# A minibinder against a Nitrospira HEAT repeat protein

The starting design is an 84-residue minibinder that lays its β-sheet across the helices of a HEAT repeat domain-containing protein from Nitrospira sp.

Target sequence: MRSVFFIVVGIFFGGCDSYTSPHQQFFEKPPDVQASEIHHYPLDEQISLMILGMQQEPPQNGLVAEVAKNGEVVLPTLLHRLPIVEDEHQLGAILYCLLEIDLRHYEWKNDPKYVPLLQQELAKMTDSALRQEATRAVLSGAASHSNFEKRPSD

Starting binder: MEVRRYLFEATVHDERHGRASVYLAAVTRTDDRVDVASFPIGGPPPPSSARRRAHIEAIEAEVAERARRGEPNESVEVDVRVPA

Predicted structure:
Amino acid sequence: MRSVFFIVVGIFFGGCDSYTSPHQQFFEKPPDVQASEIHHYPLDEQISLMILGMQQEPPQNGLVAEVAKNGEVVLPTLLHRLPIVEDEHQLGAILYCLLEIDLRHYEWKNDPKYVPLLQQELAKMTDSALRQEATRAVLSGAASHSNFEKRPSD
Amino acid sequence: MEVRRYLFEATVHDERHGRASVYLAAVTRTDDRVDVASFPIGGPPPPSSARRRAHIEAIEAEVAERARRGEPNESVEVDVRVPA
Repeated sequence: MRSVFFIVVGIFFGGCDSYTSPHQQFFEKPPDVQASEIHHYPLDEQISLMILGMQQEPPQNGLVAEVAKNGEVVLPTLLHRLPIVEDEHQLGAILYCLLEIDLRHYEWKNDPKYVPLLQQELAKMTDSALRQEATRAVLSGAASHSNFEKRPSD
Repeated sequence: MEVRRYLFEATVHDERHGRASVYLAAVTRTDDRVDVASFPIGGPPPPSSARRRAHIEAIEAEVAERARRGEPNESVEVDVRVPA
């Protein structure tokens, strides 16, 4: 009982439980500092931080917008993360970033290179319900001319 | 014919949950047609497939109506309530 209780008490003293967790230190910073610092990480780590940020209370949706600013450069890395998502919320963060990229930074739905790559990565997903949801979410309207508008922040 | 796309961040207030679930609603609008794809992005997961469908139906009703009116959405956030 002592080790369990002391672990709970000692570990609950703020960041004691998180001495070895760089993610906790990142999320303890103000949101504007998080948004600035995320650009200093390798792309795969940026995506991991974005996914975890959407799970924070409140969700840090500003990190999705920051990762999306990488534009075309981050697309291969985002696409490769699709088959390894563990749940709907990890999937949702990746889909959000893909749609934000298409809306604001690089219209990948209009690039014949990327729609087939997206379909290939979706086909690797073992959860058929997640695959079906992702397919509908990101391939809707992919063949049409992109007129994405996000008023008035555009 | 113009194709317009919107992203709505929908906060769903479900009476069965103390915390709100957050969804993204991706909308494609043409002249008389609105297509919506909604999926969860944050907050507590929907507790069942039936509640998830109720969330999506409420979101679709709200964002499709906004898109049909052609209104500019000055906020990407909408609040949706789902009764118990």

The binder's L7, L24, F39 and I41 meet a largely nonpolar patch around the target's G92, L95, Y96 and L99. At the rim, binder E9 hydrogen-bonds to target N61, and binder R52 forms salt bridges with target E88 and E133.

Every structure and binding outcome here is computed, and none comes from an experiment. Each mutant is compared with the baseline, the best design so far. Replacements are always in the binder, and the partners they contact belong to the target.

## The middle of the sheet

What does F39->E do in strand 3?

Prediction: It greatly destabilizes the complex. F39 rests against the target's G92, L95, L99, E133 and A137, whereas the mutant finds no reliable placement. Burying a carboxylate among nonpolar groups, beside another glutamate, is probably costly.

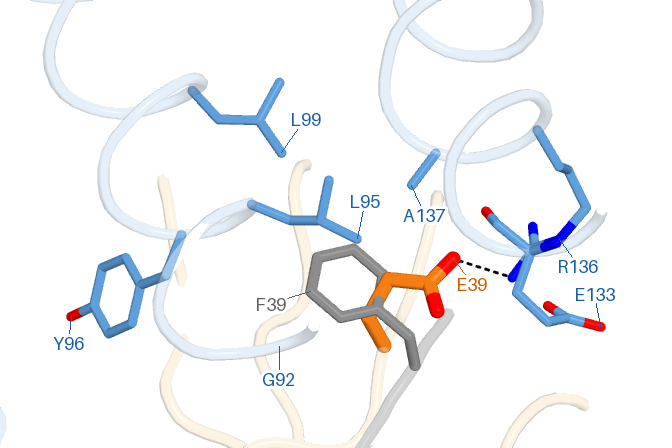
F39->E near target L95, L99 and E133, with the old side chain gray, the new one orange and target residues blue. Only one of the repeated predictions is pictured each time, with dashes for its possible hydrogen bonds; a bond that most other predictions lack is treated as absent in the text.

How do L7->I, F39->W and I41->V fare together?

Prediction: The modelled interaction gets much weaker. The original residues cover target M54, G92, Y96, L99 and L103, among others, and the mutant's position is uncertain. Shape may matter as well as hydrophobicity, though no single replacement can be blamed.

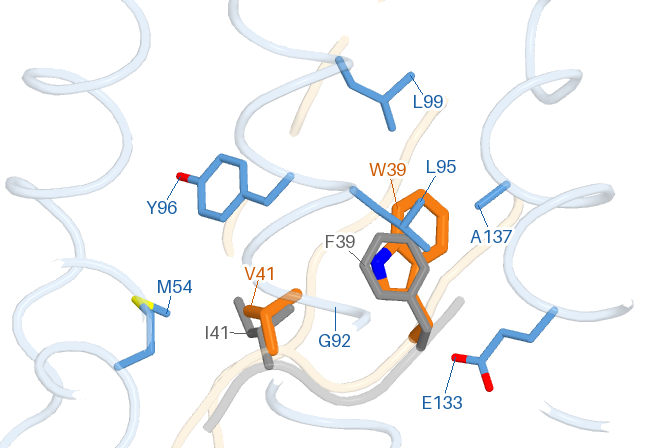
F39->W and I41->V with target M54, G92, L95 and Y96.

What follows from L24->F in strand 2?

Prediction: Affinity is expected to be much higher, and this mutant becomes the baseline. Leucine reaches only target Y96, while phenylalanine also meets G92, L95, L99 and A137. The ring plausibly fills space left by the small glycine and alanine. The binder shifts, and its L7 trades L103 for Y96 and E100.

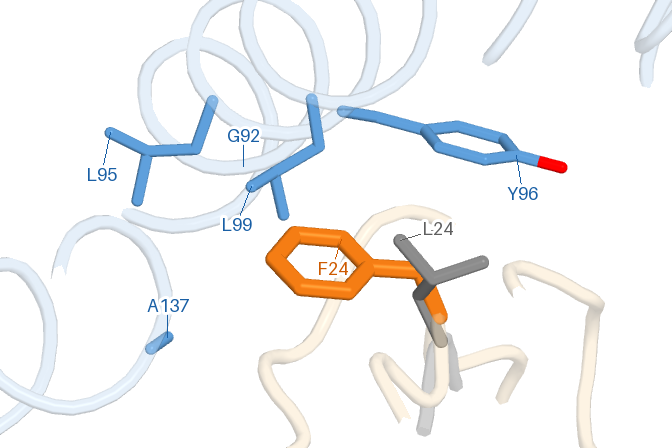
L24->F with target G92, L95, Y96, L99 and A137.

## Strand 1 and the periphery

What if E9->K reverses a charge in strand 1?

Prediction: The modelled interaction is essentially unchanged, so the baseline stays. Lysine still touches target N61 but gives up glutamate's hydrogen bonds to N61 and Y96. In the shifted complex, binder E74 pairs with target R104, perhaps compensating.

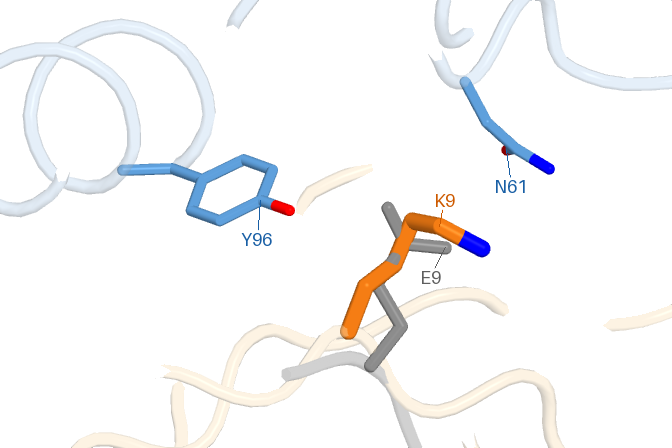
E9->K beside target N61 and Y96.

What about R53->T in the binder's helix?

Prediction: The two designs are about equal by the score. Neither side chain has a lasting contact with the target.

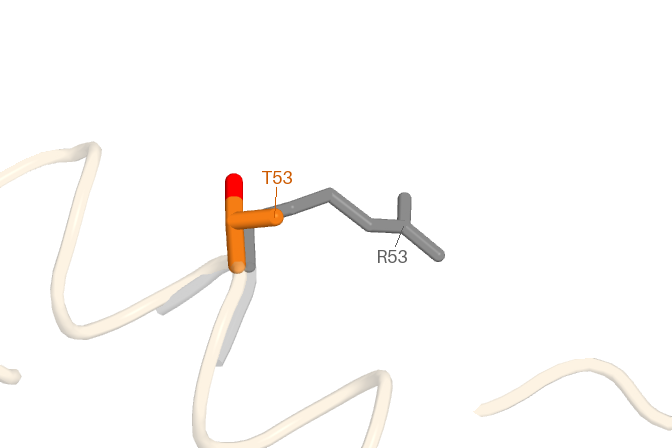
R53->T, with the old binder overlaid on the new pose and no target residue close enough to draw.

How does the combination of R5->Q, R19->Y and I41->P turn out?

Prediction: It strongly destabilizes the modelled complex. Salt bridges from R5 to target D102 and from R19 to E57 vanish, although Q5 hydrogen-bonds to K109 and A137. P41 loses isoleucine's hold on M54, G92 and Y96, and proline, lacking a backbone NH, may also distort the strand.

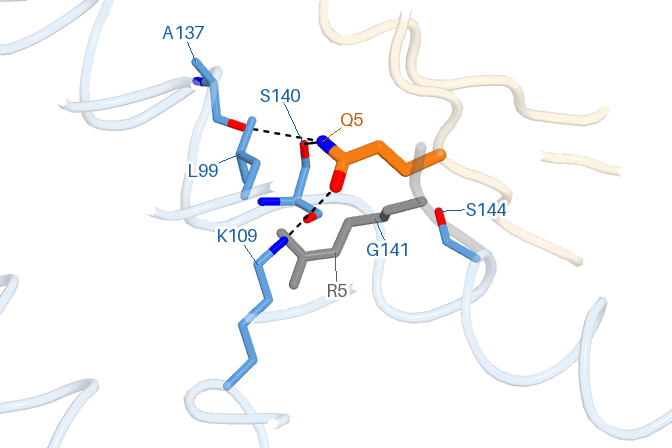
R5->Q near target K109 and A137, with the old binder overlaid on the new pose.

What comes of R19->L, R33->L and S75->N?

Prediction: Computed affinity holds roughly level, and the baseline is kept. R19's salt bridge to target E57 disappears, as does R33's glancing contact with H145, while position 75 stays clear of the target. That salt bridge appears dispensable.

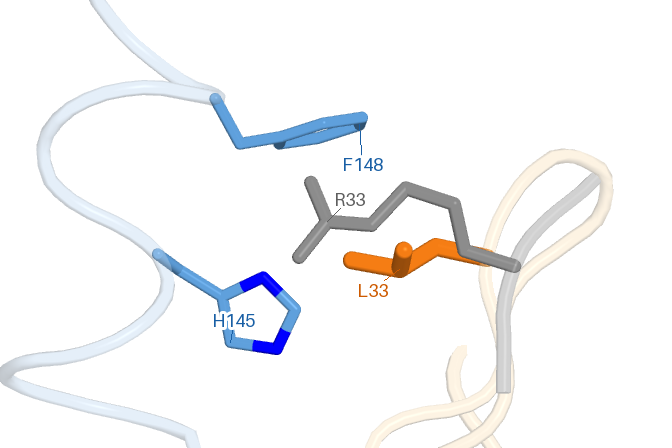
R33->L near target H145 and F148.

What happens with E9->W, I41->V and P45->R?

Prediction: The modelled interaction gets stronger, and all three enter the baseline. W9 spreads over target M54, N61, V64 and Y96, with a hydrogen bond to Y96. V41 keeps M54 and G92 but releases Y96, and R45 retains H89 while adding a salt bridge to D87. This mutant alone cannot divide the credit.

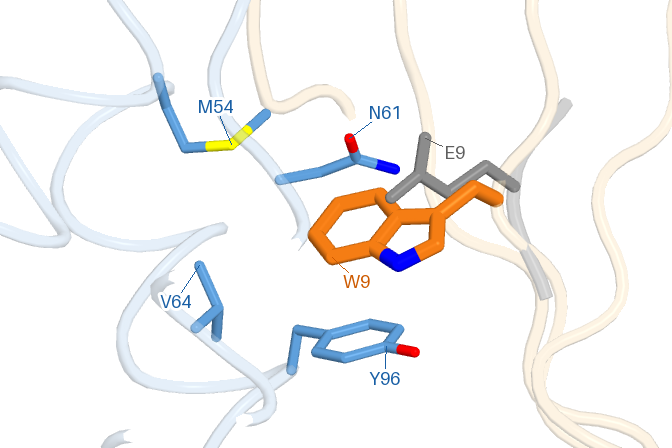
E9->W with target M54, N61, V64 and Y96.

## Across strands 1, 2 and 3

What does the reversion F24->L do now?

Prediction: The mutant is far inferior by the score. Leucine keeps only target Y96, abandoning G92, L95, L99 and A137, and binder W9 slips off V64. The ring at position 24 thus matters in both backgrounds.

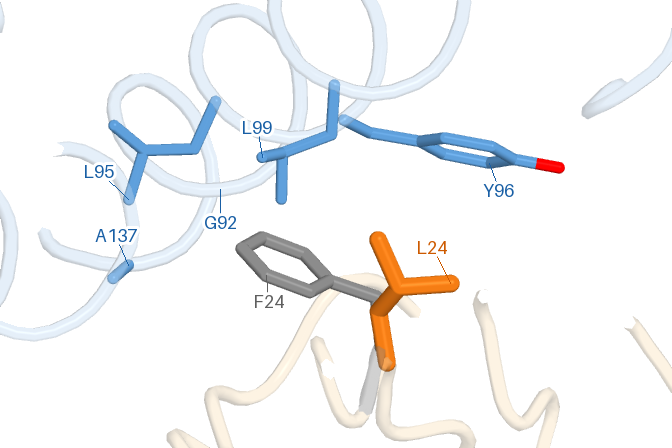
F24->L with target G92, L95, Y96, L99 and A137.

Where does W9->P lead?

Prediction: Affinity is expected to be lower. Proline only grazes target N61 and Y96, losing M54, V64 and the hydrogen bond. Both lost surface and a disturbed strand could contribute.

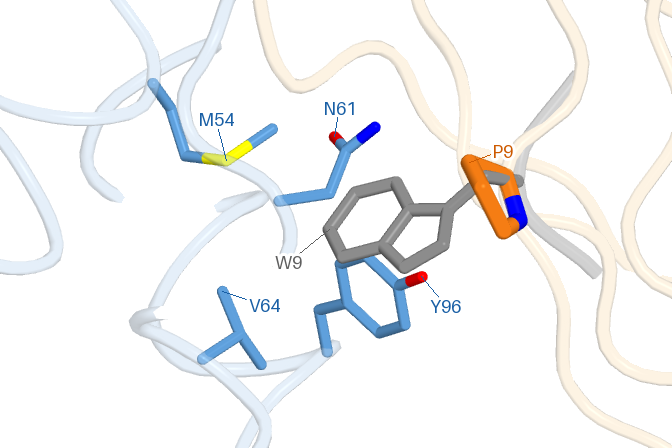
W9->P with target M54, N61, V64 and Y96.

How do A26->V, A37->N and R45->F combine?

Prediction: The modelled interaction gets far weaker. F45 loses arginine's contacts with target D87 and H89, N37 only brushes R136 and A137 where alanine fits snugly, and V26 hardly reaches L99. As the binder moves, its F24 leaves G92 and A137, so the cost may extend to the core.

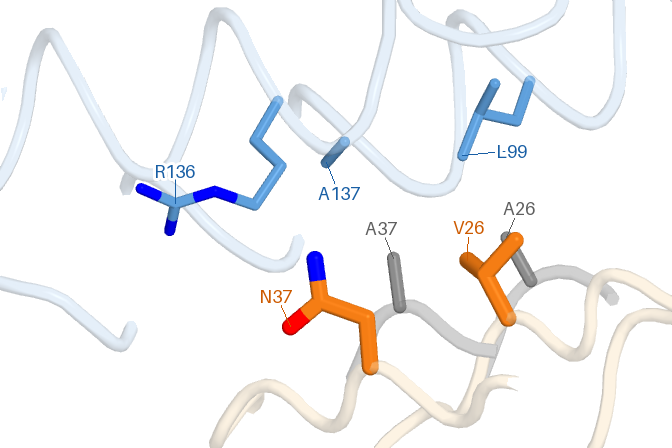
A37->N and A26->V near target L99, R136 and A137.

What is the effect of G42->E in strand 3?

Prediction: It severely destabilizes the computed complex. Glycine lies lightly against target M54 and H89, and with glutamate no dependable binding arrangement emerges. Crowding, repulsion from nearby target E57 or lost backbone flexibility could be responsible.

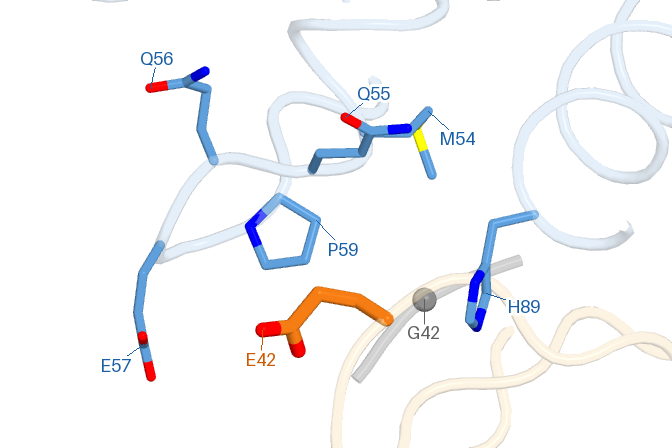
G42->E near target M54, E57, P59 and H89.

How does a different ring, W9->H, compare?

Prediction: The mutant is inferior by the score. Histidine touches target Y96 and hydrogen-bonds to N61, but misses M54 and V64. Tryptophan's broader nonpolar face seems to suit this patch better.

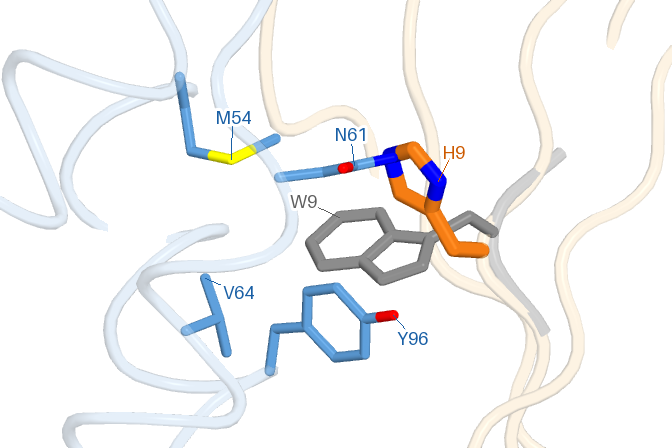
W9->H with target M54, N61, V64 and Y96.

## The sheet's edge and the loops

What does the loop replacement E74->S bring?

Prediction: Computed affinity is lower. Both residues merely skim target R104, so the contacts offer no clear explanation.

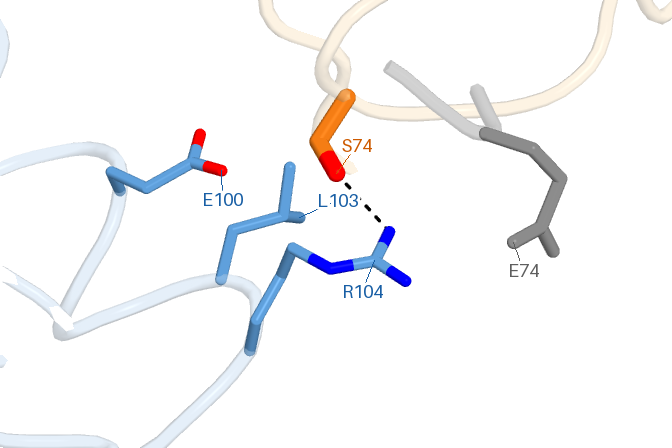
E74->S near target E100, L103 and R104, with the old binder overlaid on the new pose.

And S38->H in strand 3?

Prediction: The modelled interaction gets much weaker. Neither residue steadily touches the target, but binder V36 loses its backbone hydrogen bond to target R136, and binder A37 also parts from R136. Histidine may unsettle this stretch of strand indirectly.

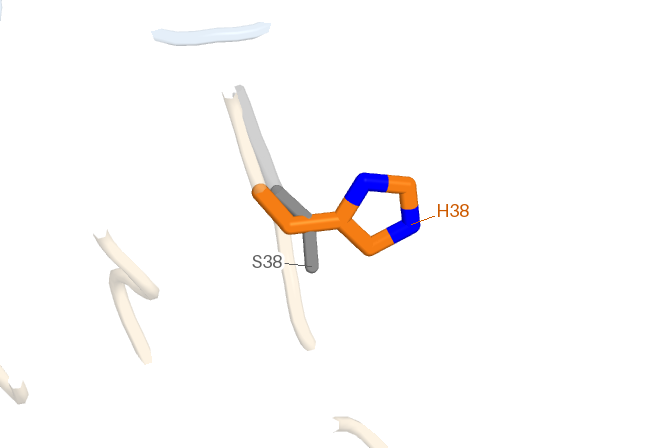
S38->H, with no target residue close enough to draw.

What results from R5->E, F8->G and F24->L?

Prediction: Affinity is expected to be far lower. E5 escapes arginine's like-charge encounter with target K109 and touches F148, while G8 loses a faint contact with Y96. L24 retains only L95 and Y96. Since F24->L is very costly alone, it could account for much of the decline.

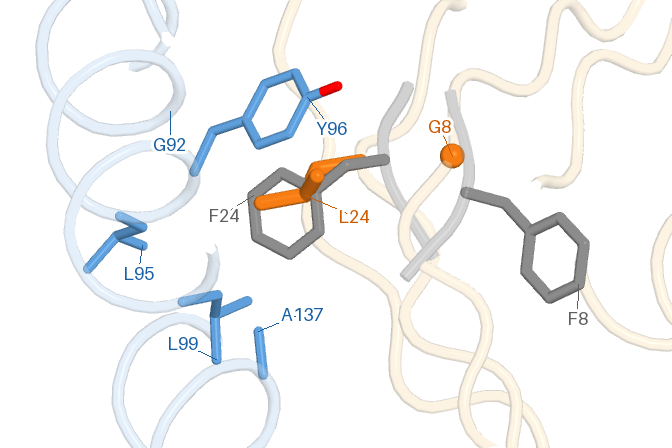
F24->L and F8->G with target G92, L95, Y96 and A137.

How does the design respond to V36->L, G43->L and N73->G?

Prediction: It is far inferior by the score. L43 gains contact with target Q55 and H89, but position 36 loses its backbone hydrogen bond to R136. G73 keeps the backbone bond to R104 while letting go of L103. The individual shares are unresolved.

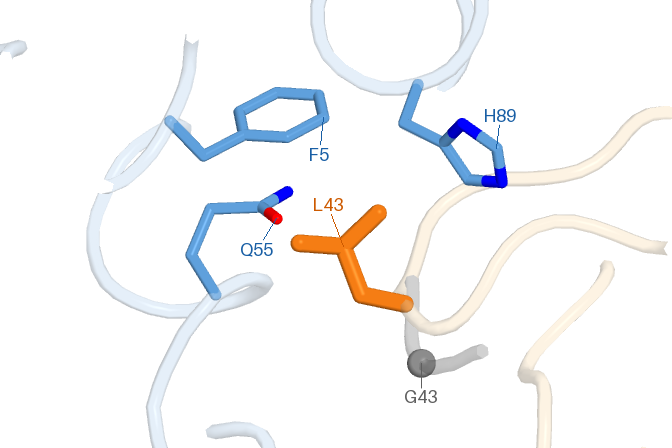
G43->L near target Q55 and H89.

What do D35->H, G42->Y and N73->Q do together?

Prediction: They destabilize the modelled complex. H35 reaches target S140, and Y42 meets P59 and hydrogen-bonds to E57. However, Q73 loses L103 and R104, and binder W9 moves off V64. The new contacts apparently fail to repay the old ones.

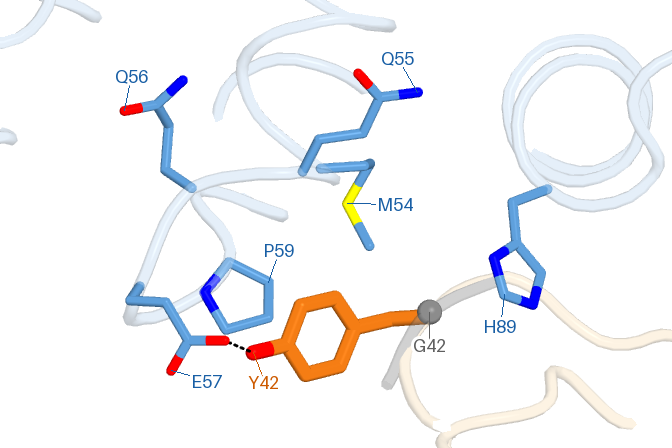
G42->Y near target M54, E57, P59 and H89.

What is the outcome of W9->G, G42->A and S75->D?

Prediction: The modelled interaction gets weaker. G9 keeps just a trace of contact with target Y96, A42 touches P59, and D75 loses serine's slight contact with R104. Losing tryptophan is a likely contributor, given the proline and histidine mutants.

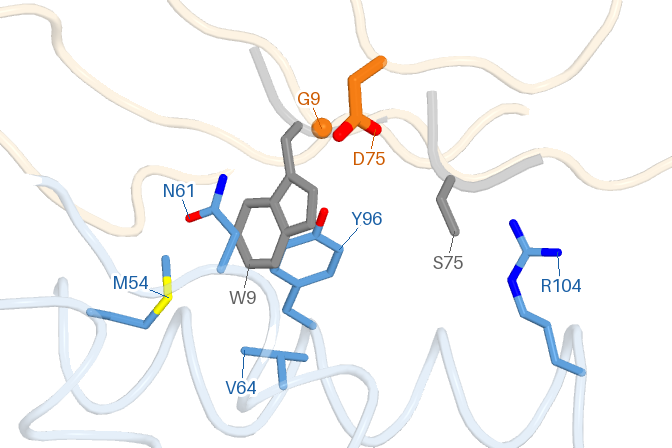
W9->G and S75->D with target M54, N61, V64, Y96 and R104.

## What the target wants

The best design overall carries E9->W, L24->F, I41->V and P45->R. It is far superior to the start by the score, and its interface is predicted with confidence.

Final binder: MEVRRYLFWATVHDERHGRASVYFAAVTRTDDRVDVASFPVGGPRPPSSARRRAHIEAIEAEVAERARRGEPNESVEVDVRVPA

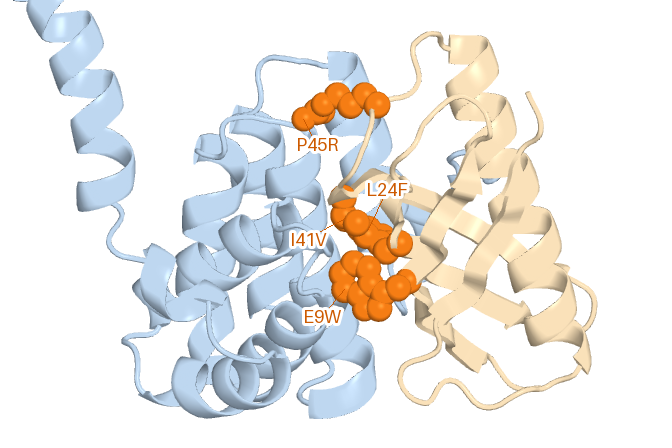
The whole final complex, with the target pale blue, the binder pale orange and side chains that differ from the start as orange spheres.

The predictions favor an aromatic core on the binder. Phenylalanine at 24, over the target's G92, L95, Y96, L99 and A137, has the clearest support. Beside it, F39 lies between the target helices carrying G92 and A137. Tryptophan at 9 covers target M54, N61, V64 and Y96, outperforming histidine and proline. Aliphatic L7 and V41 flank this core, though neither is tested alone.

At the rim, the favored design keeps binder V36 and A37 against target R136, and binder N73 against L103 and R104. Its R45 and R52 face the target's acidic D87, E88 and E133, but their separate contributions are unknown. Binder positions 19, 33, 53 and 75 appear tolerant of some replacements.

The predictions argue against glutamate at binder positions 39 or 42, leucine at 24, histidine at 38 and serine at 74. Every mutant that replaces G42 fares worse, so glycine is the safer choice there, and added rim contacts do not by themselves make a better design.